# Reading a binder interface on coatomer subunit zeta, swap by swap

An aspartate sits between two leucines on a target helix, a negative charge in greasy company. It belongs to a largely helical site on coatomer subunit zeta from Dendrobium, approached here by a 75-residue minibinder with two helices. Nothing is measured in a laboratory: structures and binding outcomes alike are computed.

Target sequence: MEPYPSVKNILLLDSEGKRVAVKYYADDWPTQAAKLAFEKSVFTKTQKTNARTEAEIAMFDGYIVVYKFIQDLHFFVTGGDNENELILATVLQGFFDAVGLILRNNVDKRTALENLDLILLCLDEIIDGGIILETEASVIAGKTTSDSLDGMSSLSEQTISQALATAREHLARSLLK

Starting binder: SAEDRAMLEEVREALEVAREAIERFAGHLSPKTRRKFERRLRLLEEAYQPRVEQVEQEEREEEEEEGGGGSSRRR

The predicted pose of the binder on its target:
């Protein structure tokens, strides 16, 4: 048993259960097939729930999953069944609200994929190796945007920024399929 | 599919172009700016690898459905 709270995964799935952004922190899912199976199971068990006004909790297969939906996005935070669900809910709320701040309240699949690198940075400001670093949404969003590439104006910086933007755009296109 | 593989090859090439640009211009970047670019590259690479594995898994499943009786594995 771990001496402090830990998160096993955080998932952002679309309304069809397909990945937008996922992070796994525990050894429970050693293969890509196991991860995809868990994602399908979570989506199937939760998709008909009205999780749009308040977050909901699902408990199955030794896991606690807290989740919330907005537009075509489904947000999930998973812990073990001995974890405090209020702590998991706090992580979920922090992530949910931080994404809202980062995407300027245009929280949908297309906007998230257009900003995929910021969504991934946001997750890293919240969790490191399953350990909770920060849950206050304004702090999370501030740290995420302070790593922004905005204001990089030299030719060298613009060349690198464009190369990264190109890679992000191709990756987003692959995920939008 | 061939389309999926072509899309992933475009991602792979773009990631390599970004890595090469960071290395080429390293002497023109402050250490802080270089770390920001490297972090963004790593995040995109980490998202890319699971997508490759997903496409490979889907192709294995398609082969099992379409070629189950005609596998070319030689004995």
């Amino acid at each position: 048993m771990e001496p402090y709270p830990s998160v096993k995964n955080i998932l952002l799935l679309d309304s069809e259960g397909k990945r937008v952004a996922v992070k796994y922190y525990a050894d429970d899912w050693p293969t890509q097939a196991a991860k995809l199976a868990f994602e399908k199971s979570v989506f199937t068990k939760t998709q008909k729930t009205n999780a749009r006004t308040e977050a909901e909790i699902a408990m199955f297969d030794g896991y606690i999953v807290v989740y919330k939906f907005i537009q075509d996005l489904h947000f999930f935070v998973t812990g073990g069944d001995n974890e405090n669900e209020l702590i998991l809910a706090t992580v979920l709320q922090g992530f949910f609200d931080a994404v809202g701040l980062i995407l300027r309240n245009n929280v949908d699949k297309r906007t998230a994929l257009e900003n995929l690198d910021l969504i991934l940075l946001c997750l890293d400001e919240i969790i490191d190796g399953g350990i909770i670093l920060e849950t206050e949404a304004s702090v999370i969003a501030g740290k995420t945007t302070s790593d922004s590439l905005d204001g990089m104006s030299s030719l060298s910086e613009q060349t690198i920024s464009q190369a990264l933007a190109t890679a992000r755009e191709h990756l987003a296109r692959s995920l939008l399929k | 599919s061939a389309e999926d593989r072509a899309m992933l090859e475009e991602v792979r090439e773009a990631l390599e172009v970004a890595r090469e640009a960071i290395e080429r211009f390293a002497g023109h970047l402050s250490p802080k700016t270089r770390r920001k670019f490297e972090r963004r590259l790593r995040l995109l690479e980490e998202a890319y690898q699971p997508r490759v594995e997903q496409v490979e898994q889907e192709e294995r499943e398609e082969e099992e459905e379409e070629g189950g009786g005609g596998s070319s594995r030689r004995r």

Each step alters the baseline, the best design so far. Swapped residues are always the binder's, and the partners they touch are always the target's. Swaps made together share their outcome.

## A14G+L29F

Ala14, in the first helix, rests against the target's Thr166 and Ala167, and loop residue Leu29 against Ile160. Does A14G+L29F give better affinity than the baseline has?

Prediction: No, far poorer affinity. No reliable bound arrangement emerges, so contacts cannot explain the loss. Glycine may loosen the helix, or phenylalanine may crowd the loop.

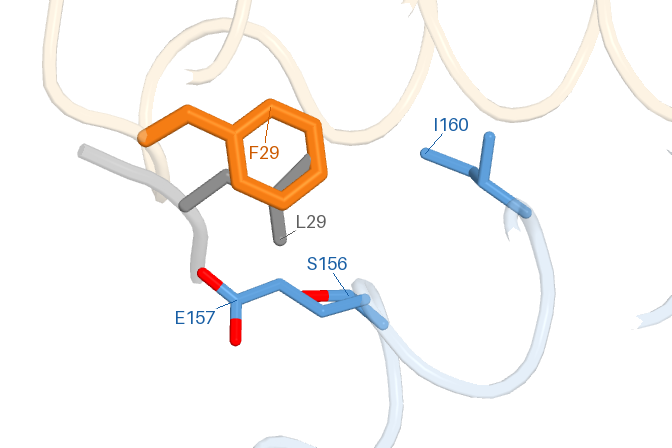
L29F near target Ser156, Glu157 and Ile160, with the old side chain gray, the new one orange and target residues blue. In every panel, a dashed line is a polar contact in that particular model; the discussion ignores those that don't recur across predictions.

## M7H+F37L+R40H

Met7 touches the target's Arg173 and Lys177. In the second helix, Phe37 covers a patch including Leu149, Met152 and Ile160, while Arg40 forms a salt bridge with Asp117. Does M7H+F37L+R40H strengthen binding?

Prediction: Yes, greatly, and this becomes the baseline. His7 hydrogen-bonds to His170, and Leu37 keeps the greasy core of its patch. His40 hydrogen-bonds to Asp117 and retains arginine's bond to the Asp147 backbone. More compact side chains may let the helices seat better.

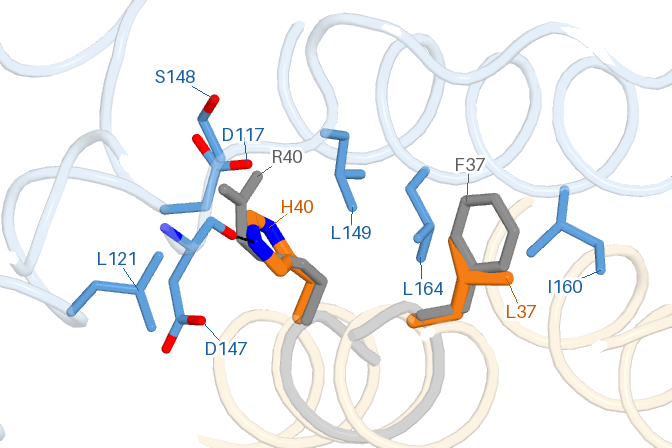
R40H and F37L with target Asp117, Asp147, Leu149 and Ile160.

## E46Q+R51H

Further along the second helix, Glu46 pairs with the target's Lys23, and Arg51 hydrogen-bonds to Ser174 beside Leu171 and Leu175. Does E46Q+R51H leave binding better or worse?

Prediction: Worse. Neutral Gln46 loses the salt bridge, and His51 trades Ser174 for the Val20 backbone. Either lost polar link could be responsible.

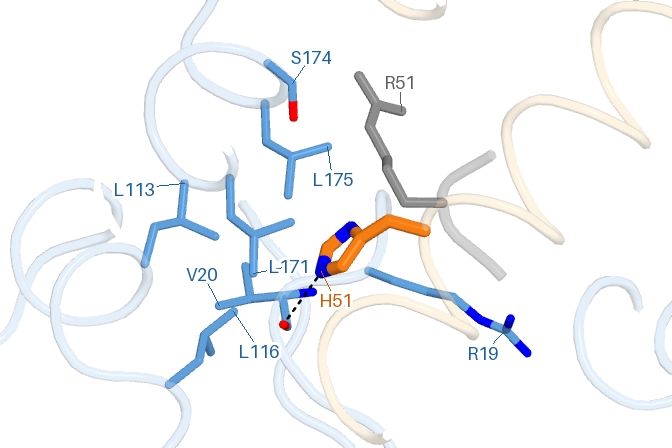
R51H with target Arg19, Val20, Ser174 and Leu175.

## H40W+P50N

His40 bonds to the target's Asp117, while Pro50 only grazes Arg19 and Gln32. Should H40W+P50N be considered a downgrade?

Prediction: Yes, a large one. Asn50 gains hydrogen bonds to Arg19 and Gln32, and Trp40 reaches Leu118 but drops the Asp117 bond. Covering a carboxylate with a bulky ring, without bonding to it, may be costly.

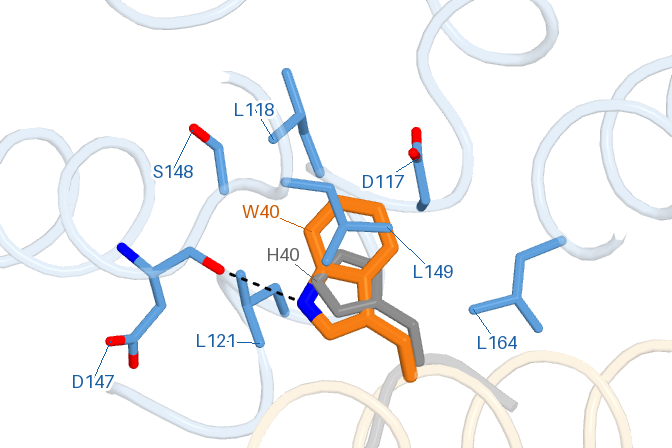
H40W with target Asp117, Leu118, Leu121 and Leu149.

## E10M+V11T

In the first helix, Glu10 lies against the target's His170, and Val11 against Ala167, His170 and Leu171. Does E10M+V11T improve on the baseline's affinity?

Prediction: Yes, better affinity, and both swaps are kept. Met10 still meets His170, while Thr11 touches Ala167 and hydrogen-bonds to the Leu171 backbone. The new bond may help, as may an uncharged chain against the histidine ring.

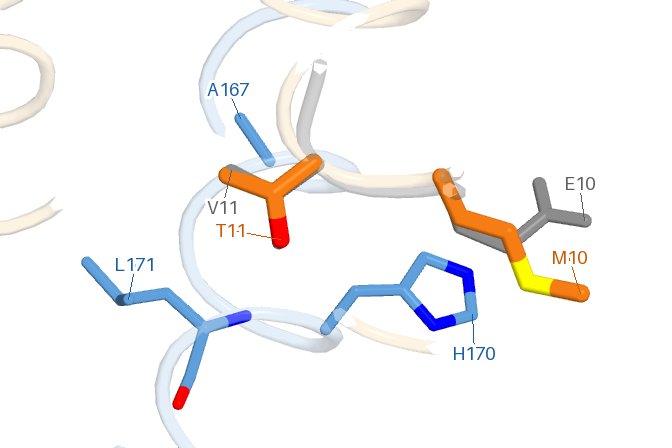
V11T and E10M with target Ala167, His170 and Leu171.

## K36L+L37A+R51T

Lys36 bonds to the target's Ser146 backbone, Leu37 sits among Leu149, Met152 and Ile160, and Arg51 bonds to the Ser174 backbone. Does K36L+L37A+R51T strengthen binding?

Prediction: No, binding gets weaker. Both backbone bonds vanish, and Ala37 hardly reaches its patch. These shorter side chains probably leave too much unfilled or unpaired.

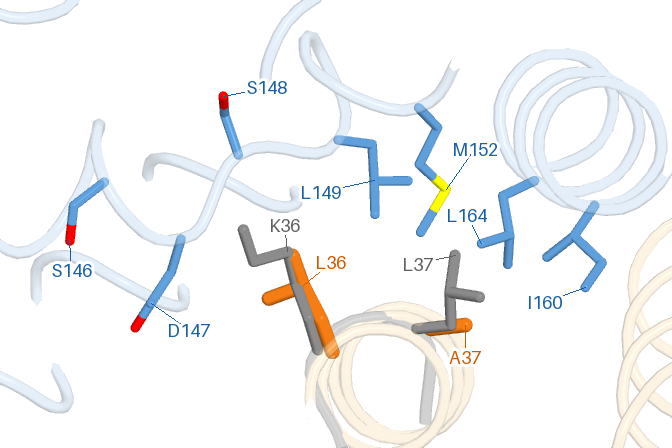
K36L and L37A with target Ser146, Leu149, Met152 and Ile160.

## L37F+R39H

Leu37 occupies the greasy patch, and Arg39 forms salt bridges with the target's Glu125 and Asp147. Is binding better or worse with L37F+R39H?

Prediction: Worse. Phe37 spreads to Glu157 and Ser161, but the binder's Lys36 loses touch with Leu149 and Met152. His39 exchanges the salt bridges for a hydrogen bond to Asp124, probably a poor trade on this acidic surface.

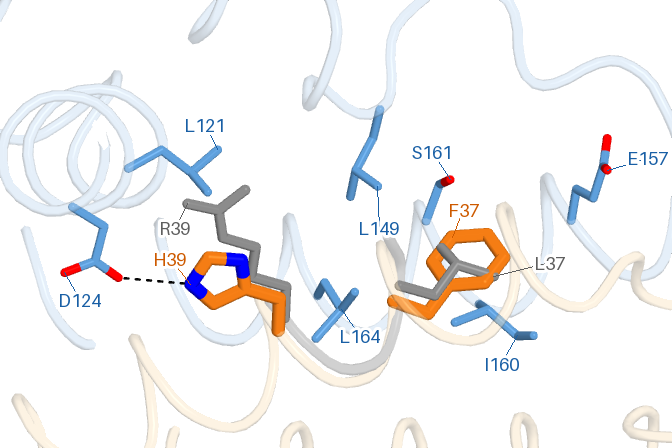
L37F and R39H with target Asp124, Leu149, Glu157 and Ile160.

## H7Q+T11V+L43I

His7 bonds to the target's His170, Thr11 bonds to the Leu171 backbone, and Leu43 lies on Leu120 and Leu121. Is H7Q+T11V+L43I a downgrade?

Prediction: No, essentially a lateral move, and the baseline stays. Gln7 preserves the His170 bond and Ile43 keeps the same leucines. Val11 touches His170 and Leu171 without threonine's hydrogen bond, suggesting that bond is dispensable.

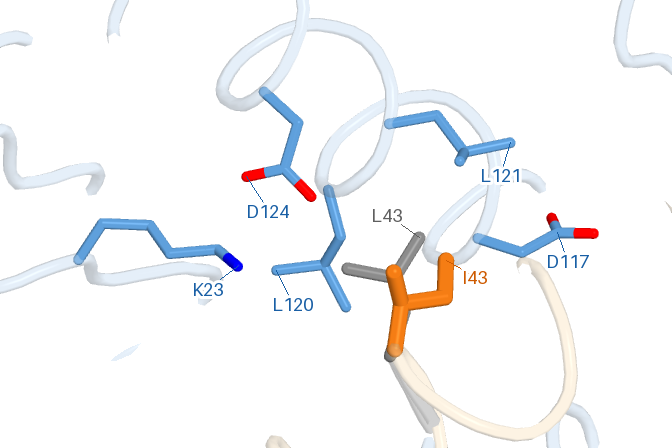
L43I with target Leu120 and Leu121.

## L44F+A47W+P50V

Leu44 nestles against the target's Asp117, Leu164 and Arg168. Ala47 skims Leu116, Leu120 and Leu171, and Pro50 skims Arg19 and Gln32. Does L44F+A47W+P50V give better affinity?

Prediction: No, poorer affinity. Trp47 presses on those leucines and reaches Ala21 and Val22, but Phe44 loses Leu164 and Val50 stays peripheral. The rings may be too bulky despite the added contact.

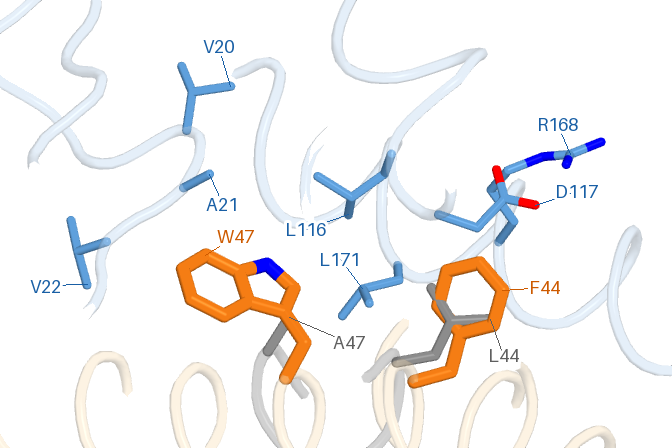
A47W and L44F with target Val22, Leu116, Arg168 and Leu171.

## L15M+L37T+L44I

Leu15 touches the target's Ala167, Leu37 the greasy patch, and Leu44 Asp117, Leu164 and Arg168. Does L15M+L37T+L44I strengthen binding?

Prediction: No, binding gets much weaker. Met15 slips away from Ala167, Thr37 loses Leu149, and Ile44 trades Asp117 and Arg168 for Ala167. Leucine's shape may matter, and threonine and isoleucine, branched near the backbone, also suit helices less well.

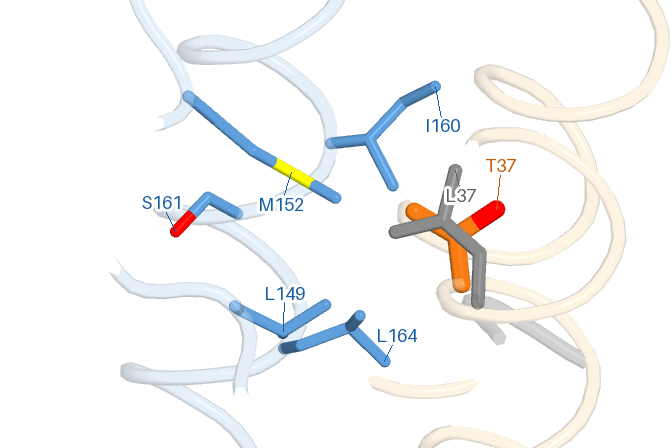
L37T with target Leu149, Met152 and Ile160.

## L15N+V17I+L43F

Leu15 meets the target's Ala167, Val17 meets Ala163, and Leu43 meets Leu120 and Leu121. Does L15N+V17I+L43F leave binding better or worse?

Prediction: Far worse. Ile17 and Phe43 keep their partners, the ring adding Asp124, while Asn15 scarcely reaches Ala167. A polar residue with low helix propensity in a greasy position is a plausible culprit.

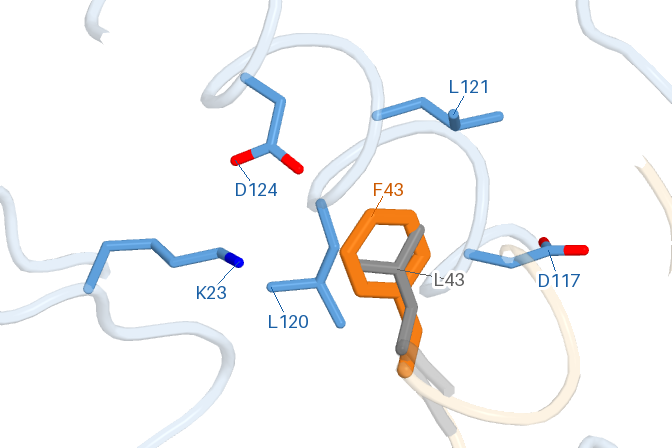
L43F with target Leu120, Leu121 and Asp124.

## D4N+L41F+L44F

Asp4 brushes the target's Arg173 and Ser174. Leu41 and Leu44 share Leu164, with Leu44 also on Asp117 and Arg168. Should D4N+L41F+L44F count as a downgrade?

Prediction: Yes, a downgrade. Asn4 settles on Ser174, both rings keep their partners, and Phe44 adds Leu116. The contacts do not explain the loss, though crowding is possible.

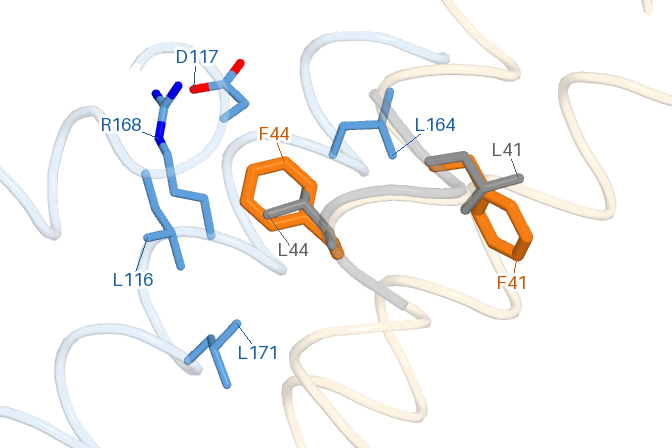
L44F and L41F with target Leu116, Asp117, Leu164 and Arg168.

## V17L+K36Y+L37M

Val17 touches the target's Ala163. Lys36 bonds to the Ser146 backbone and, like Leu37, lies against Leu149 and Met152. Does V17L+K36Y+L37M give better affinity?

Prediction: No, far poorer affinity. Leu17 keeps Ala163, but Tyr36 loses the backbone bond and Met152, while Met37 leaves Leu149 and Met152 for Glu157. The grip on this target loop probably loosens.

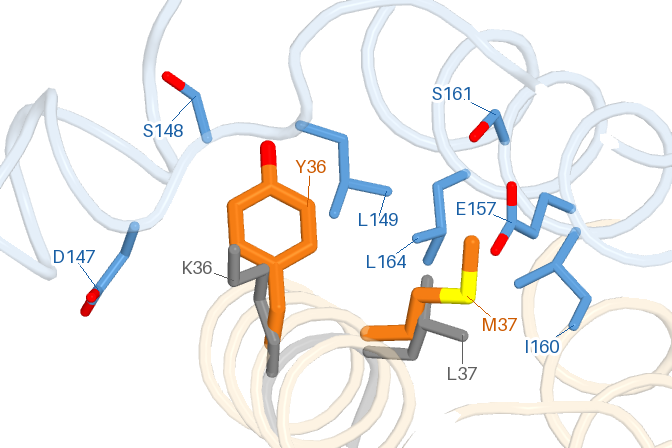
L37M and K36Y with target Asp147, Leu149, Glu157 and Ile160.

## L8Y+R51M

Leu8, in the first helix, touches the target's Ser174, whose backbone bonds to Arg51. Does L8Y+R51M strengthen binding?

Prediction: No, it weakens binding. Tyr8 finds no lasting partner, and Met51 keeps only Leu171. Like histidine and threonine earlier, methionine misses the Ser174 bond, hinting that arginine's long reach and polar tip both matter.

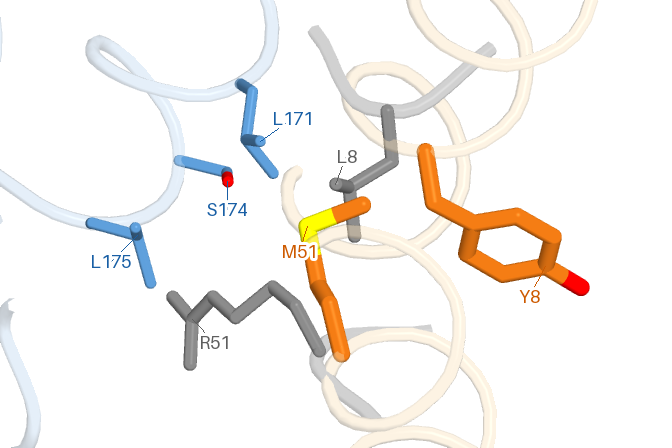
R51M and L8Y with target Leu171, Ser174 and Leu175.

## T11M+P50D+S72A

Thr11 touches the target's Ala167 and bonds to the Leu171 backbone. Pro50 grazes Arg19 and Gln32, and Ser72, in the tail, has no steady partner. Is binding better or worse with T11M+P50D+S72A?

Prediction: Better, and all three swaps enter the baseline. Met11 lies on Ala167 and Leu171, Asp50 meets Val22 and makes a backbone hydrogen bond with Arg19, and Ala72 stays free. Fuller greasy contact, proline's removal from a helix and an acid near arginine could each help. The binder's His7 loses its His170 bond, which therefore seems optional.

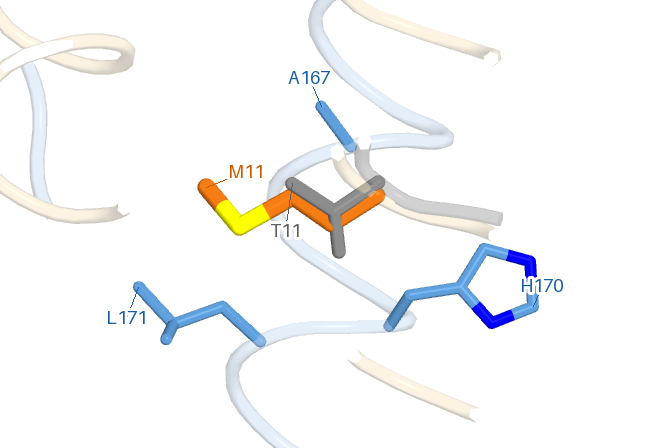
T11M with target Ala167, His170 and Leu171.

## A14N+K36R

Ala14 rests on the target's Thr166 and Ala167, and Lys36 now bonds to the backbones of Ser146 and Ser148. Is A14N+K36R a downgrade?

Prediction: No, about a lateral move, so the baseline stands. Asn14 keeps its partners. Arg36 loses the backbone bonds but still lies along Asp147, Leu149 and Met152, so a long, positive side chain may suffice.

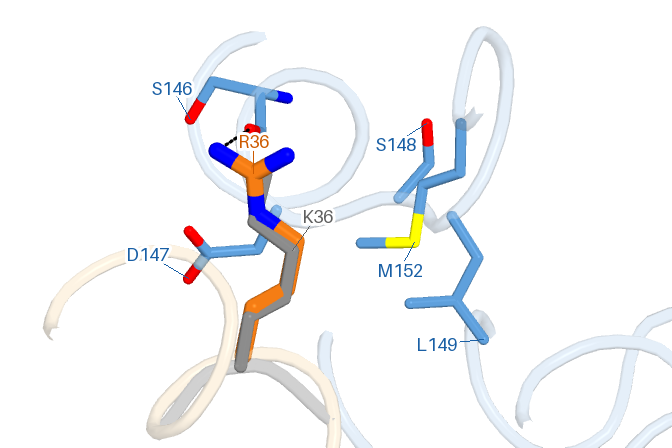
K36R with target Ser146, Asp147, Ser148, Leu149 and Met152.

## A18R+Q54I

Ala18 faces the target's Leu164. Gln54, late in the second helix, touches Lys18, Arg19 and Leu36 and bonds to the Arg19 backbone. Does A18R+Q54I give better affinity?

Prediction: No, far poorer affinity. Arg18 gains a salt bridge with Asp117, but Ile54 loses the backbone bond, the binder shifts, and its first helix sheds contacts with Ala167, His170 and Arg173. Arginine may wedge apart a closely fitted surface.

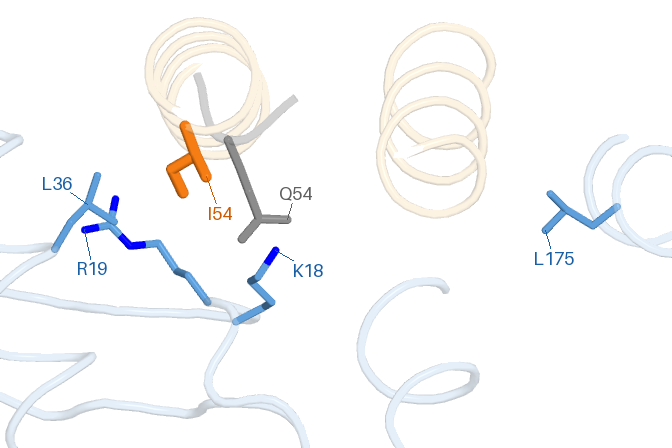
Q54I with target Lys18, Arg19 and Leu36.

## L15R+D50E+Q57M

Leu15 touches the target's Ala167, Asp50 engages Arg19 and Val22, and Gln57 touches Leu36. Does L15R+D50E+Q57M strengthen binding?

Prediction: No, binding gets much weaker. Met57 adds Ala33, but Arg15 and Glu50 hardly meet the target, and the binder's His40 loses its Asp117 bond. A charge in leucine's place, or a longer acid, may unsettle the fit.

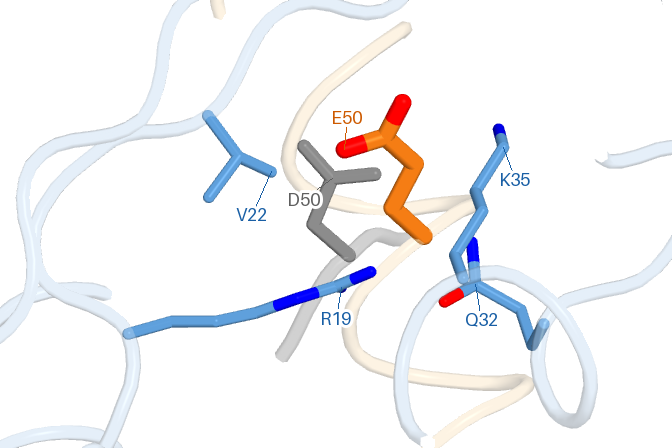
D50E with target Arg19, Val22 and Gln32.

## What this target wants

The best design comes from T11M+P50D+S72A and is predicted to bind far better than the start, with a confidently modelled interface. Altogether it carries M7H+E10M+V11M+F37L+R40H+P50D+S72A.

Final binder: SAEDRAHLEMMREALEVAREAIERFAGHLSPKTRRKLERHLRLLEEAYQDRVEQVEQEEREEEEEEGGGGSARRR

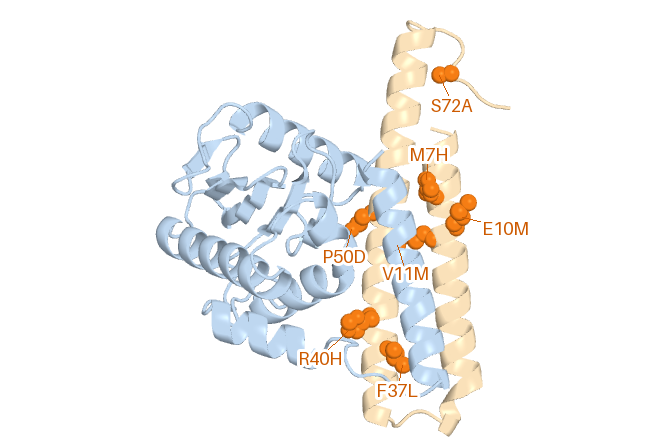
The final complex, target pale blue and binder pale orange, with side chains that differ from the start as orange spheres.

Because swaps always come in groups, each preference is an inference. Along the binder's first helix, the predictions favor a greasy face against the target's Ile160 to Leu171 stretch: methionines at 10 and 11, leucine at 15 and a small residue at 18. On the second helix they favor leucines at 37, 41 and 44, with leucine or isoleucine at 43.

Around that core, they favor the binder's His40 bonding to the target's Asp117, lysine or arginine at 36 and Arg39 near Asp147, Glu46 against Lys23, Asp50 and Gln54 beside Arg19, and Arg51 reaching Ser174.

They disfavor aromatic bulk at binder positions 40, 41, 43, 44 and 47, glycine at 14, and the replacements tried for Leu15 and Arg51. Extra contact alone is a poor guide: side chains that fit the space and keep the target's polar groups paired tend to give better predicted binding.